The binder covers a mixed surface on its target, a DUF669 domain-containing protein: a hydrophobic patch beside a loop, a rim of lysines and arginines, and a strand bearing a tyrosine. All structures and effects on binding described here are computed, not measured.

Target sequence: MSSAFEQLGTEALGFNSEVVAEVKEFTLLPAGVYPFVITNVEKGYTDVATAKIPANTPKAVITLEADGGDQGKNKVTERLYWIPSMMWKVSNVFIATGLAKPGEKFMANPDLLIGKTGQFELSHRLYEKNDGTQGTANEIKKFIQPKDDSFGGF

Starting minibinder sequence: NLFKNISEEDLNQFITLFKEYKSKSKKYGVSGKISSMSLDEVLKYISGFSKSKFDELYDLMKQDMEYMEYMQALKAQ

The two are predicted to dock like this:
């Protein structure tokens, strides 16, 4: 909005108001720690193999929405693989959401993750565009273990 | 011939990651099918991938690189 005078008279809109249809855009967030919510969990099996992760490995593709407050939101994905070499990443997500504690046995069922919240650190991944300029995207750097005194005296 | 399900931005991110993946695979002495491909070979390989399969390969390369770094950190302890 272009002027302070427009802000003074309009705190609510009537039901017959003409408004622009808004599309919430996901925005590049600065590097840092953000709260997240897991908005989707899709189970499957890998179709492609690498040296460390064979095909037909159980996987979960989780979608997380980071809340940057006034800076907007960003949607990122995390892919988790049920293979011993990658179970530390699965554990980090269950710990970050409070579904597990370090050293605790837990049921690693990815369906339990939907709707869960926690904190993670986002960073920037740089890439080269076709015109030679630099592109930038948010990337999950790590999941944050909840601290007991975060809820101390609750 | 065109990447019907893969945006130009996604493809640019893939190319950057693939170059990094080849470099780190060489640095850590890790060989594999994907890391041994040329850029032209990998682009042909992914031509016809669904977006889901493309995203999966992208992420698997990222996971391989993270695992290489993790294993290096353990050996340095």
């Amino acid at each position: 909005m272009s002027s302070a005078f427009e802000q003074l008279g309009t705190e609510a809109l009537g039901f017959n108001s003409e408004v622009v249809a808004e599309v919430k855009e996901f925005t590049l967030l600065p590097a840092g720690v953000y709260p997240f919510v897991i908005t989707n969990v899709e189970k499957g099996y890998t179709d492609v193999a690498t040296a460390k992760i064979p095909a037909n490995t159980p996987k979960a593709v989780i979608t997380l929405e980071a809340d940057g407050g006034d800076q907007g939101k960003n949607k990122v994905t995390e892919r988790l693989y049920w293979i011993p070499s990658m179970m530390w990443k699965v554990s980090n997500v269950f710990i970050a959401t409070g579904l597990a504690k370090p050293g605790e046995k837990f049921m690693a069922n990815p369906d339990l993750l939907i709707g869960k919240t926690g904190q993670f650190e986002l960073s920037h991944r740089l890439y080269e565009k076709n015109d030679g300029t630099q592109g930038t995207a948010n990337e999950i750097k790590k999941f944050i273990q909840p601290k007991d005194d975060s809820f101390g005296g609750f | 011939n065109l990447f019907k399900n893969i945006s130009e931005e996604d493809l640019n991110q893939f190319i950057t990651l693939f170059k990094e993946y080849k470099s780190k695979s060489k640095k850590y002495g890790v060989s594999g099918k994907i890391s041994s491909m040329s850029l032209d070979e990998v682009l042909k390989y992914i031509s016809g991938f669904s977006k889901s399969k493309f995203d999966e390969l992208y992420d698997l390369m990222k996971q391989d690189m993270e695992y290489m770094e993790y294993m290096q950190a353990l050996k340095a302890q």

The binder's helix 3 lies across the patch, formed by target V48, T50, I53 and Y81, while helix 1 rests on target Y127. Each mutant carries changes to the running best, initially this starting binder.

## Mutant 1

Is the mutant with T16->Y and Y58->D worse at binding than the running best? Yes, it is predicted to be worse. Binder T16 rests on target Y127 and hydrogen-bonds to the E128 backbone, while binder Y58 grazes target R125. A bulky tyrosine may not fit at 16, but the mutant has no reliable placement to confirm this.

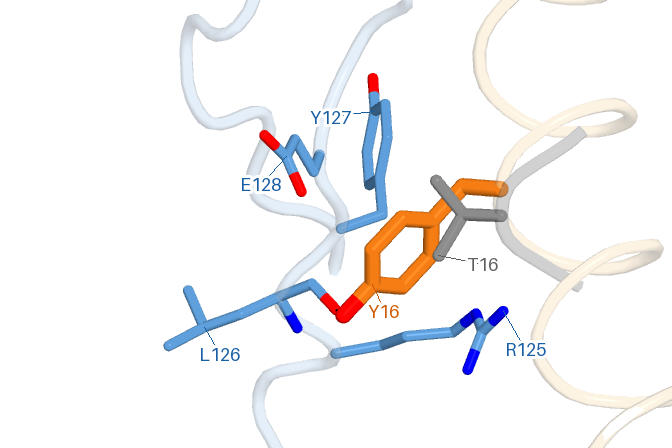
T16->Y near target Y127 and E128, with the old side chain gray, the new one orange and target residues blue. Dashes in these pictures mark polar contacts in a single prediction; some don't hold up in repeat predictions, and the text doesn't count them.

## Mutant 2

Would L17->S with E56->L be preferred over the running best? No, neither design is predicted to bind better. Binder S17 gains a hydrogen bond to target R125. Binder L56 trades a salt bridge to target K59 and backbone hydrogen bonds for packing against target T50 and Y81. The binder shifts, and gains and losses appear to cancel.

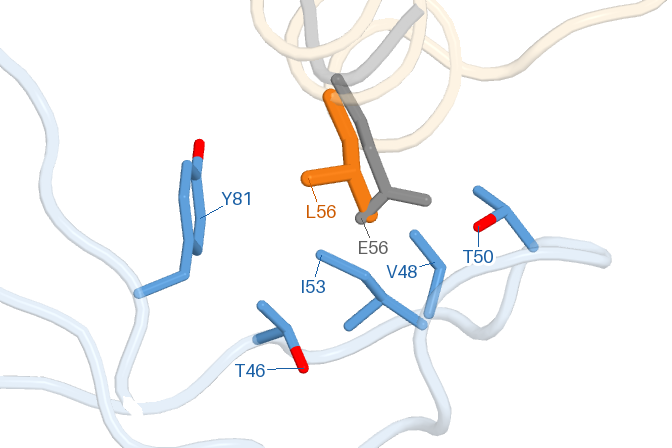
E56->L near target T46, T50 and Y81, with the old binder laid onto the new pose.

## Mutant 3

Are N12->D, Q13->M and Q63->T a gain or a loss for binding? Seemingly neither; the prediction is a wash. Binder D12 adds a hydrogen bond to the target's N130 backbone, and binder M13 stays against target Y127. Binder T63 loses the hydrogen bond to target K89 but meets I53 and M86, perhaps an even exchange.

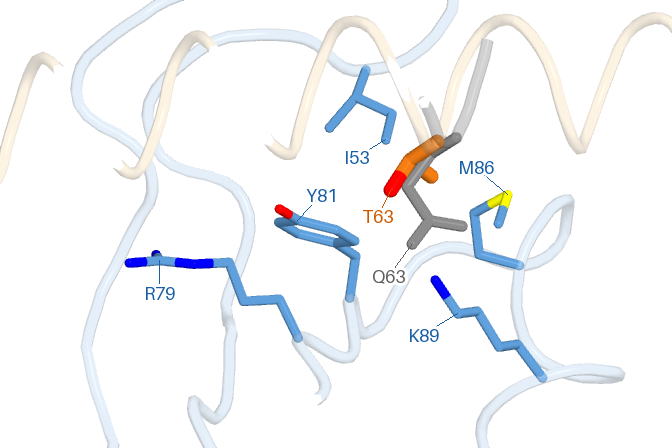
Q63->T among target I53, Y81, M86 and K89.

## Mutant 4

Do E9->V and E56->R compromise binding? Yes, predicted binding falls sharply, and the binder's position becomes uncertain. Valine cannot keep binder E9's hydrogen bond to target Y127. Arginine puts a positive charge where binder E56 pairs with target K59, so repulsion may contribute.

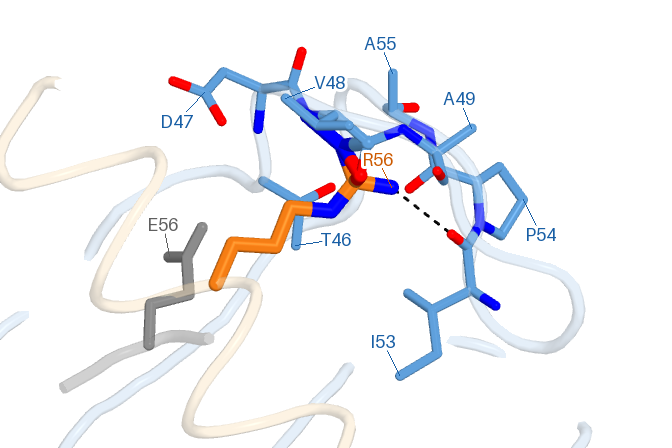
E56->R beside target T46, D47 and V48.

## Mutant 5

How do Y21->R, D55->A and E56->L change binding? They erode it in the prediction, leaving no dependable pose. Binder Y21 has no steady target contact, and binder D55 only brushes target R79. Since E56->L is tolerated in mutant 2, the contacts do not readily explain this loss.

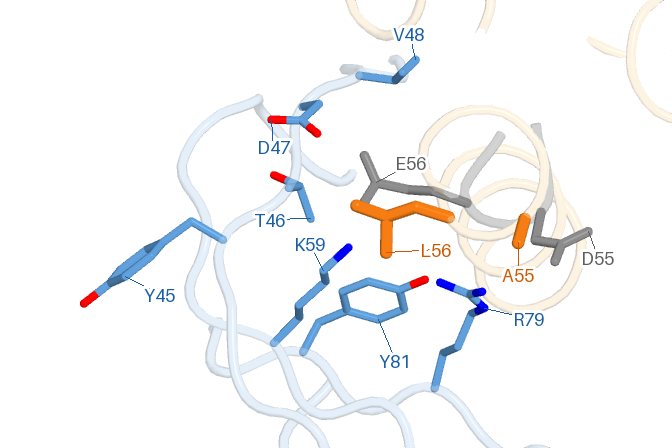
E56->L and D55->A near target K59 and R79, with the mutant laid onto the earlier pose.

## Mutant 6

Are L17->W and F49->V neutral for binding? No, they are predicted to be very detrimental. Binder L17 scarcely reaches target R125, and binder loop residue F49 has no lasting target contact. The size changes might disturb the binder's own packing, but with no trustworthy pose the cause stays open.

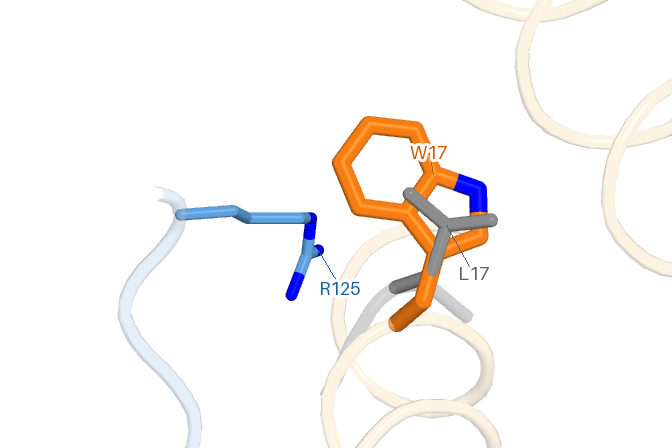
L17->W beside target R125.

## Mutant 7

Is the mutant with Q13->L, F49->P and D55->L worse at binding than the running best? Yes, it is computed to be worse and cannot be placed reliably. Of the binder residues replaced, only Q13 sits firmly on the target, at Y127. Proline could also distort the binder's loop, but no single change can be blamed.

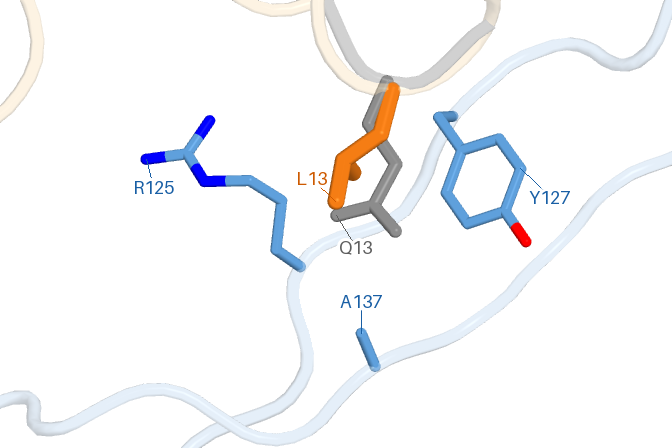
Q13->L near target R125, Y127 and A137.

## Mutant 8

Would N12->D with T16->S be preferred for engaging the target? No, predicted binding is about equal. Binder D12 again bonds to the target's N130 backbone. Binder S16 stays on target Y127 but loses the hydrogen bond to the E128 backbone, suggesting that this bond is dispensable or compensated.

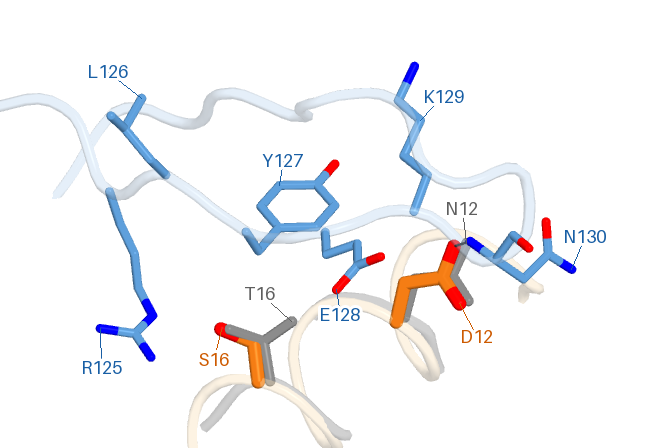
N12->D and T16->S along target Y127, E128, K129 and N130.

## Mutant 9

Are L17->D and Q63->L a gain or a loss? Seemingly a large loss in predicted binding, with no settled pose. Leucine cannot make binder Q63's hydrogen bond to target K89, yet mutant 3 loses that bond without net harm. A charge replacing the binder's hydrophobic L17 may therefore matter, though neither change is tested alone.

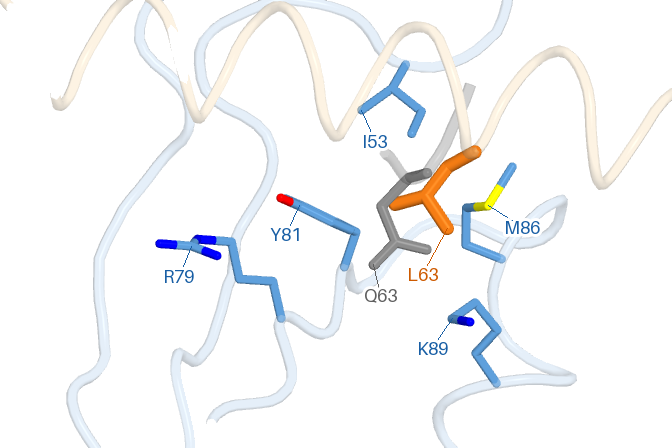
Q63->L among target Y81, M86 and K89.

## Mutant 10

Do S52->D and Y67->D compromise binding? No, they are a predicted improvement, and both carry forward into the new running best. Where binder S52 only skims target R79, D52 forms salt bridges with target K59 and R79. Binder D67 replaces tyrosine's packing with a salt bridge to target K52. Both acids plausibly suit the positively charged rim.

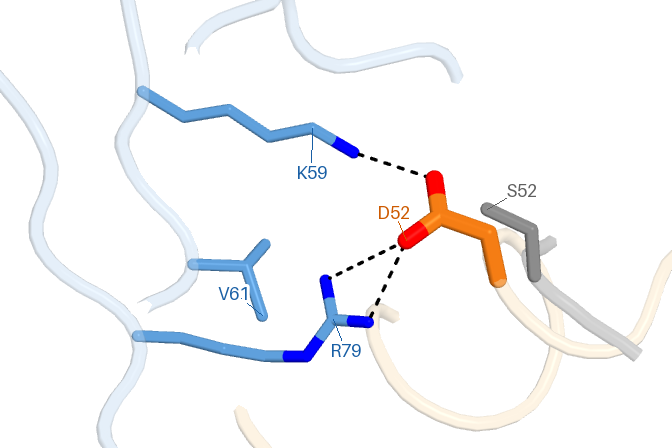
S52->D facing target K59 and R79.

## Mutant 11

How do D55->L and L60->K change binding? They severely erode predicted binding, and the placement becomes unreliable. Binder D55 is marginal to the interface, but binder L60 nestles among target V48, T50, I53 and Y81. The cost of burying lysine's charge in that patch is a likely cause.

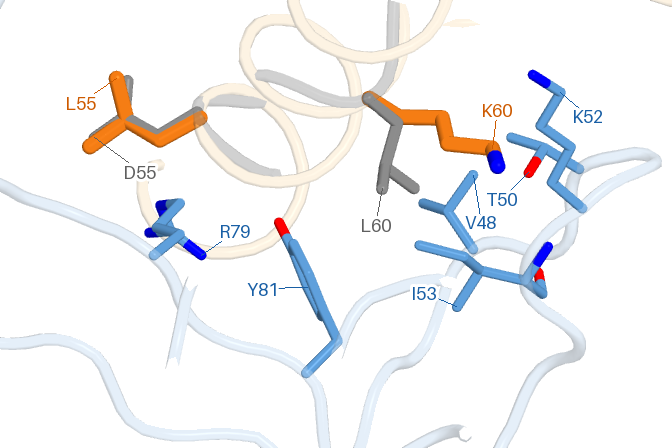
L60->K and D55->L near target V48, I53, R79 and Y81, with the mutant laid onto the earlier pose.

## Mutant 12

Are D55->Y, E56->I and L57->Y neutral for binding? No, they are modelled as detrimental. Binder Y55 leans on target R79, while binder I56 loses the salt bridge to target K59 and meets I53, Y81 and M86. The binder shifts, rearranging helix 1's contacts too, and the new packing apparently fails to repay the losses.

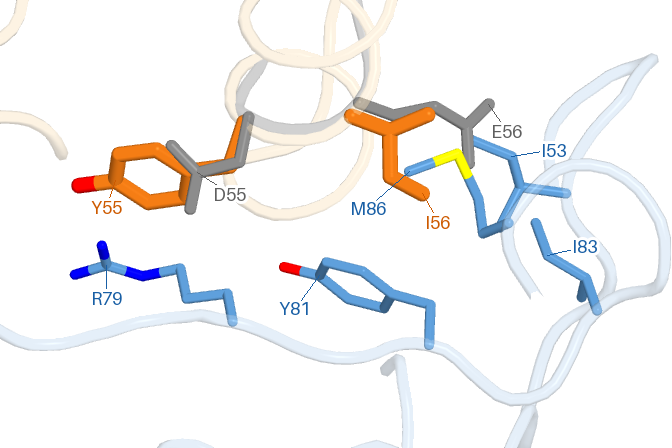
E56->I and D55->Y near target R79, Y81 and M86, with the old binder laid onto the new pose.

## Mutant 13

Is the mutant with N12->G, D59->A and L60->M worse at binding than the running best? No, it is predicted to be far better, and all three changes carry forward. Binder M60 keeps leucine's partners and also reaches target T46 and A49, while binder F49 and L57 settle against target V48. Binder G12 gives up packing, A59 loses a hydrogen bond to target Y81, and binder D52 loses its bridge to target K59. Flexible methionine may fit the patch better, with the smaller residues allowing a closer approach, but the credit belongs to the set.

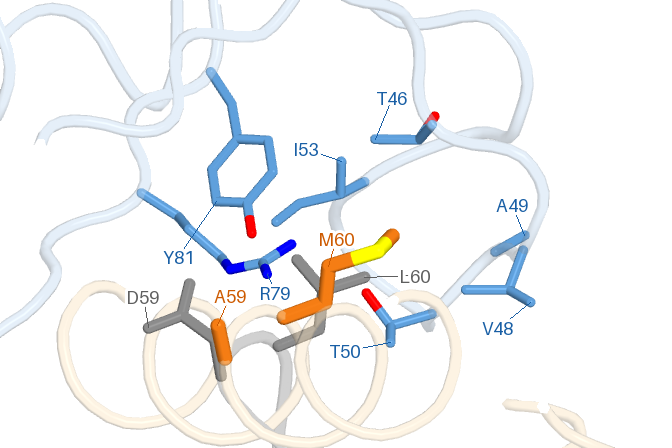
L60->M and D59->A against target T46, V48, A49, I53, R79 and Y81.

## Mutant 14

Would D55->P with M68->L be preferred over the running best? No, the running best is expected to bind better. Binder L68 touches target K52 as methionine does, but binder D52 loses its salt bridge to target R79. Proline lacks a backbone amide hydrogen and may distort this part of helix 3.

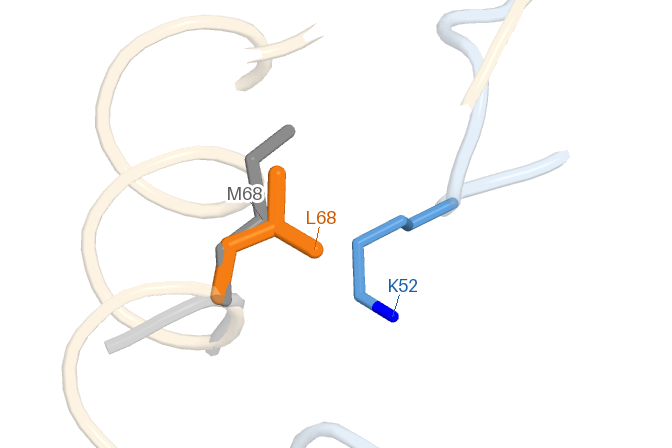
M68->L beside target K52.

## Mutant 15

Are E9->F, Q13->W and E56->W a gain or a loss? Seemingly a heavy loss in computed binding, with no credible pose. In the running best, binder E9 pairs with target K129, and binder E56 with target K59 and R79. Aromatic rings cannot replace those salt bridges and may crowd the interface.

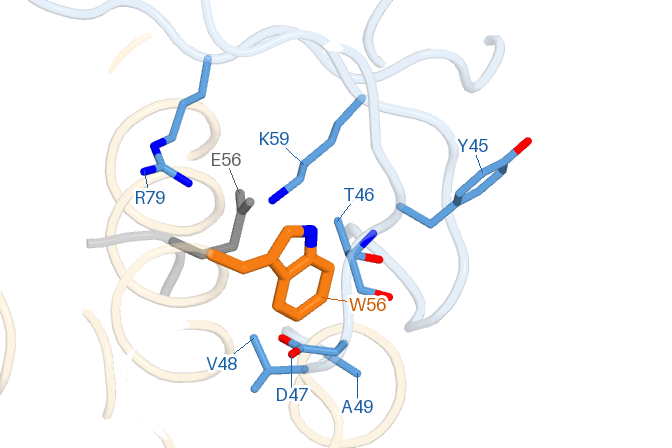
E56->W near target T46, K59 and R79, with the mutant laid onto the earlier pose.

## Mutant 16

Do Q13->I, T16->F and D55->E compromise binding? Yes, they are predicted to compromise it greatly. Binder I13 stays on target Y127, but binder F16 loses threonine's hold on target Y127 and E128. Binder E55 finds no steady partner, and binder D52's bridge to target R79 breaks. Together with mutant 1, this hints that a ring suits position 16 poorly.

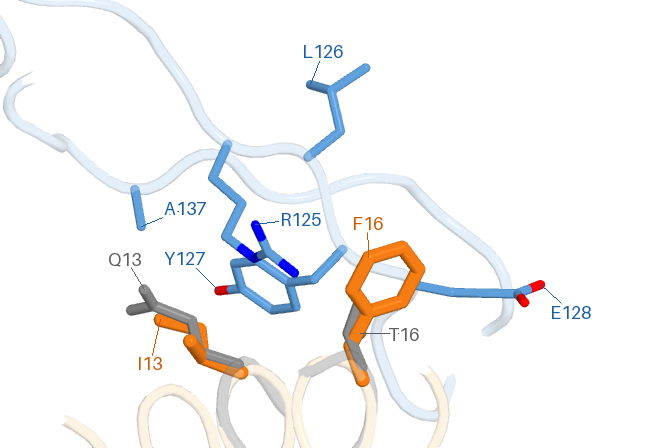
T16->F and Q13->I near target Y127 and E128.

## Mutant 17

How do L17->A, Y58->R and M60->R change binding? They erode it drastically in the prediction, leaving the pose unresolved. Binder Y58 now hydrogen-bonds to target R125, which could repel an arginine. Replacing binder M60 puts a charge into the hydrophobic patch, probably the same difficulty as in mutant 11.

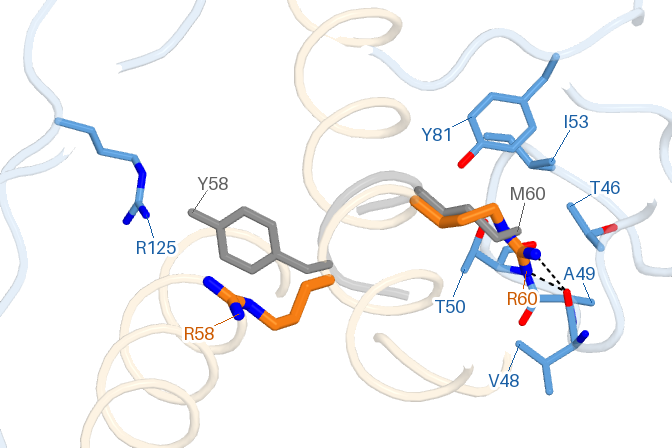
M60->R and Y58->R with target V48, I53, Y81 and R125.

## Mutant 18

Are I34->Y and Y58->E neutral for binding? No, their predicted effect is detrimental. Binder loop residue Y34 gains a hydrogen bond to the target's A49 backbone, but binder E58 does not engage target R125 despite its opposite charge. Salt bridges from binder D52 and K62 to target R79 and E139 also vanish, and these losses may outweigh the gain.

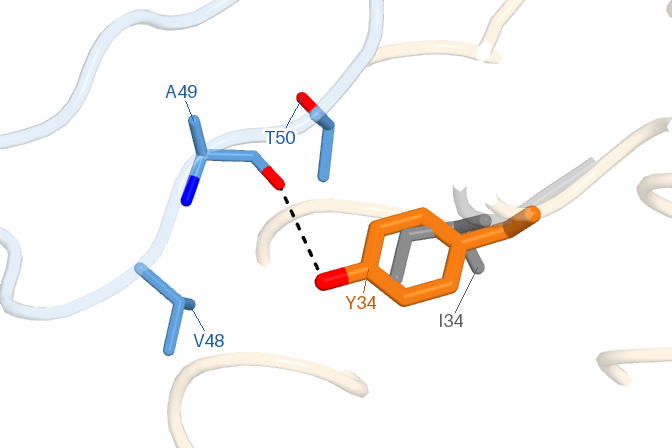
I34->Y beside target V48, A49 and T50.

## Mutant 19

Is the mutant with V30->G, M60->V and D64->Y worse at binding than the running best? Yes, it is predicted to be far worse, with no clear placement. Binder V30 is peripheral, but valine at 60 probably cannot span the patch. Tyrosine may also disrupt binder D64's hydrogen bonds to target T50 and the backbone of A51 and K52.

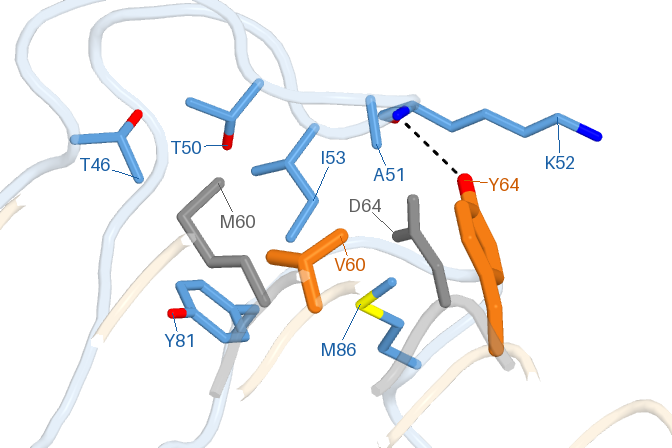
M60->V and D64->Y near target T50, A51, K52 and I53.

## The overall best and what the target wants

The overall best is mutant 13, which carries N12->G, S52->D, D59->A, L60->M and Y67->D and is predicted to bind far better than the start.

Final sequence: NLFKNISEEDLGQFITLFKEYKSKSKKYGVSGKISSMSLDEVLKYISGFSKDKFDELYAMMKQDMEDMEYMQALKAQ

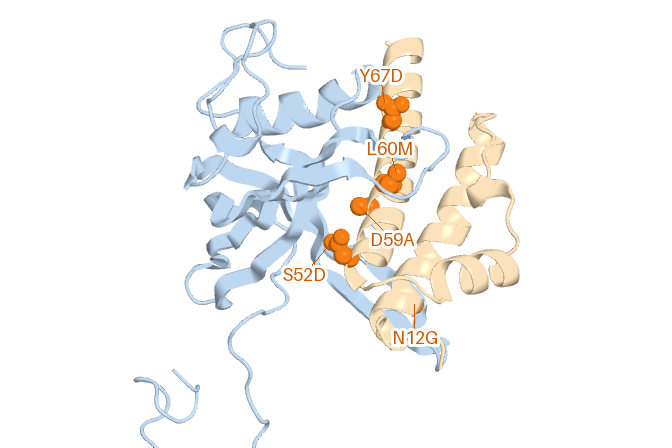
The final complex, with the target pale blue, the binder pale orange and side chains that differ from the start as orange spheres.

The predictions favor a long, uncharged, hydrophobic side chain at binder position 60, where methionine covers target T46, V48, A49, T50, I53 and Y81. Around it they favor acids facing the positive rim: binder D52 and E56 toward target R79, binder E56 also toward target K59, and binder E66 and D67 toward target K89 and K52, respectively. Binder D64 supplies hydrogen bonds to the target's loop.

On helix 1, binder E9, Q13 and a small hydroxyl-bearing residue at 16 cover target Y127. Small residues at binder positions 12 and 59 accompany the largest predicted gain, though their separate effects are unknown.

Because the changes come in groups, the cautions are inferences. The predictions disfavor a positive charge or a short side chain at binder position 60, arginine or tryptophan at 56, an aromatic ring at 16, a charged replacement for Y58, and proline within helix 3.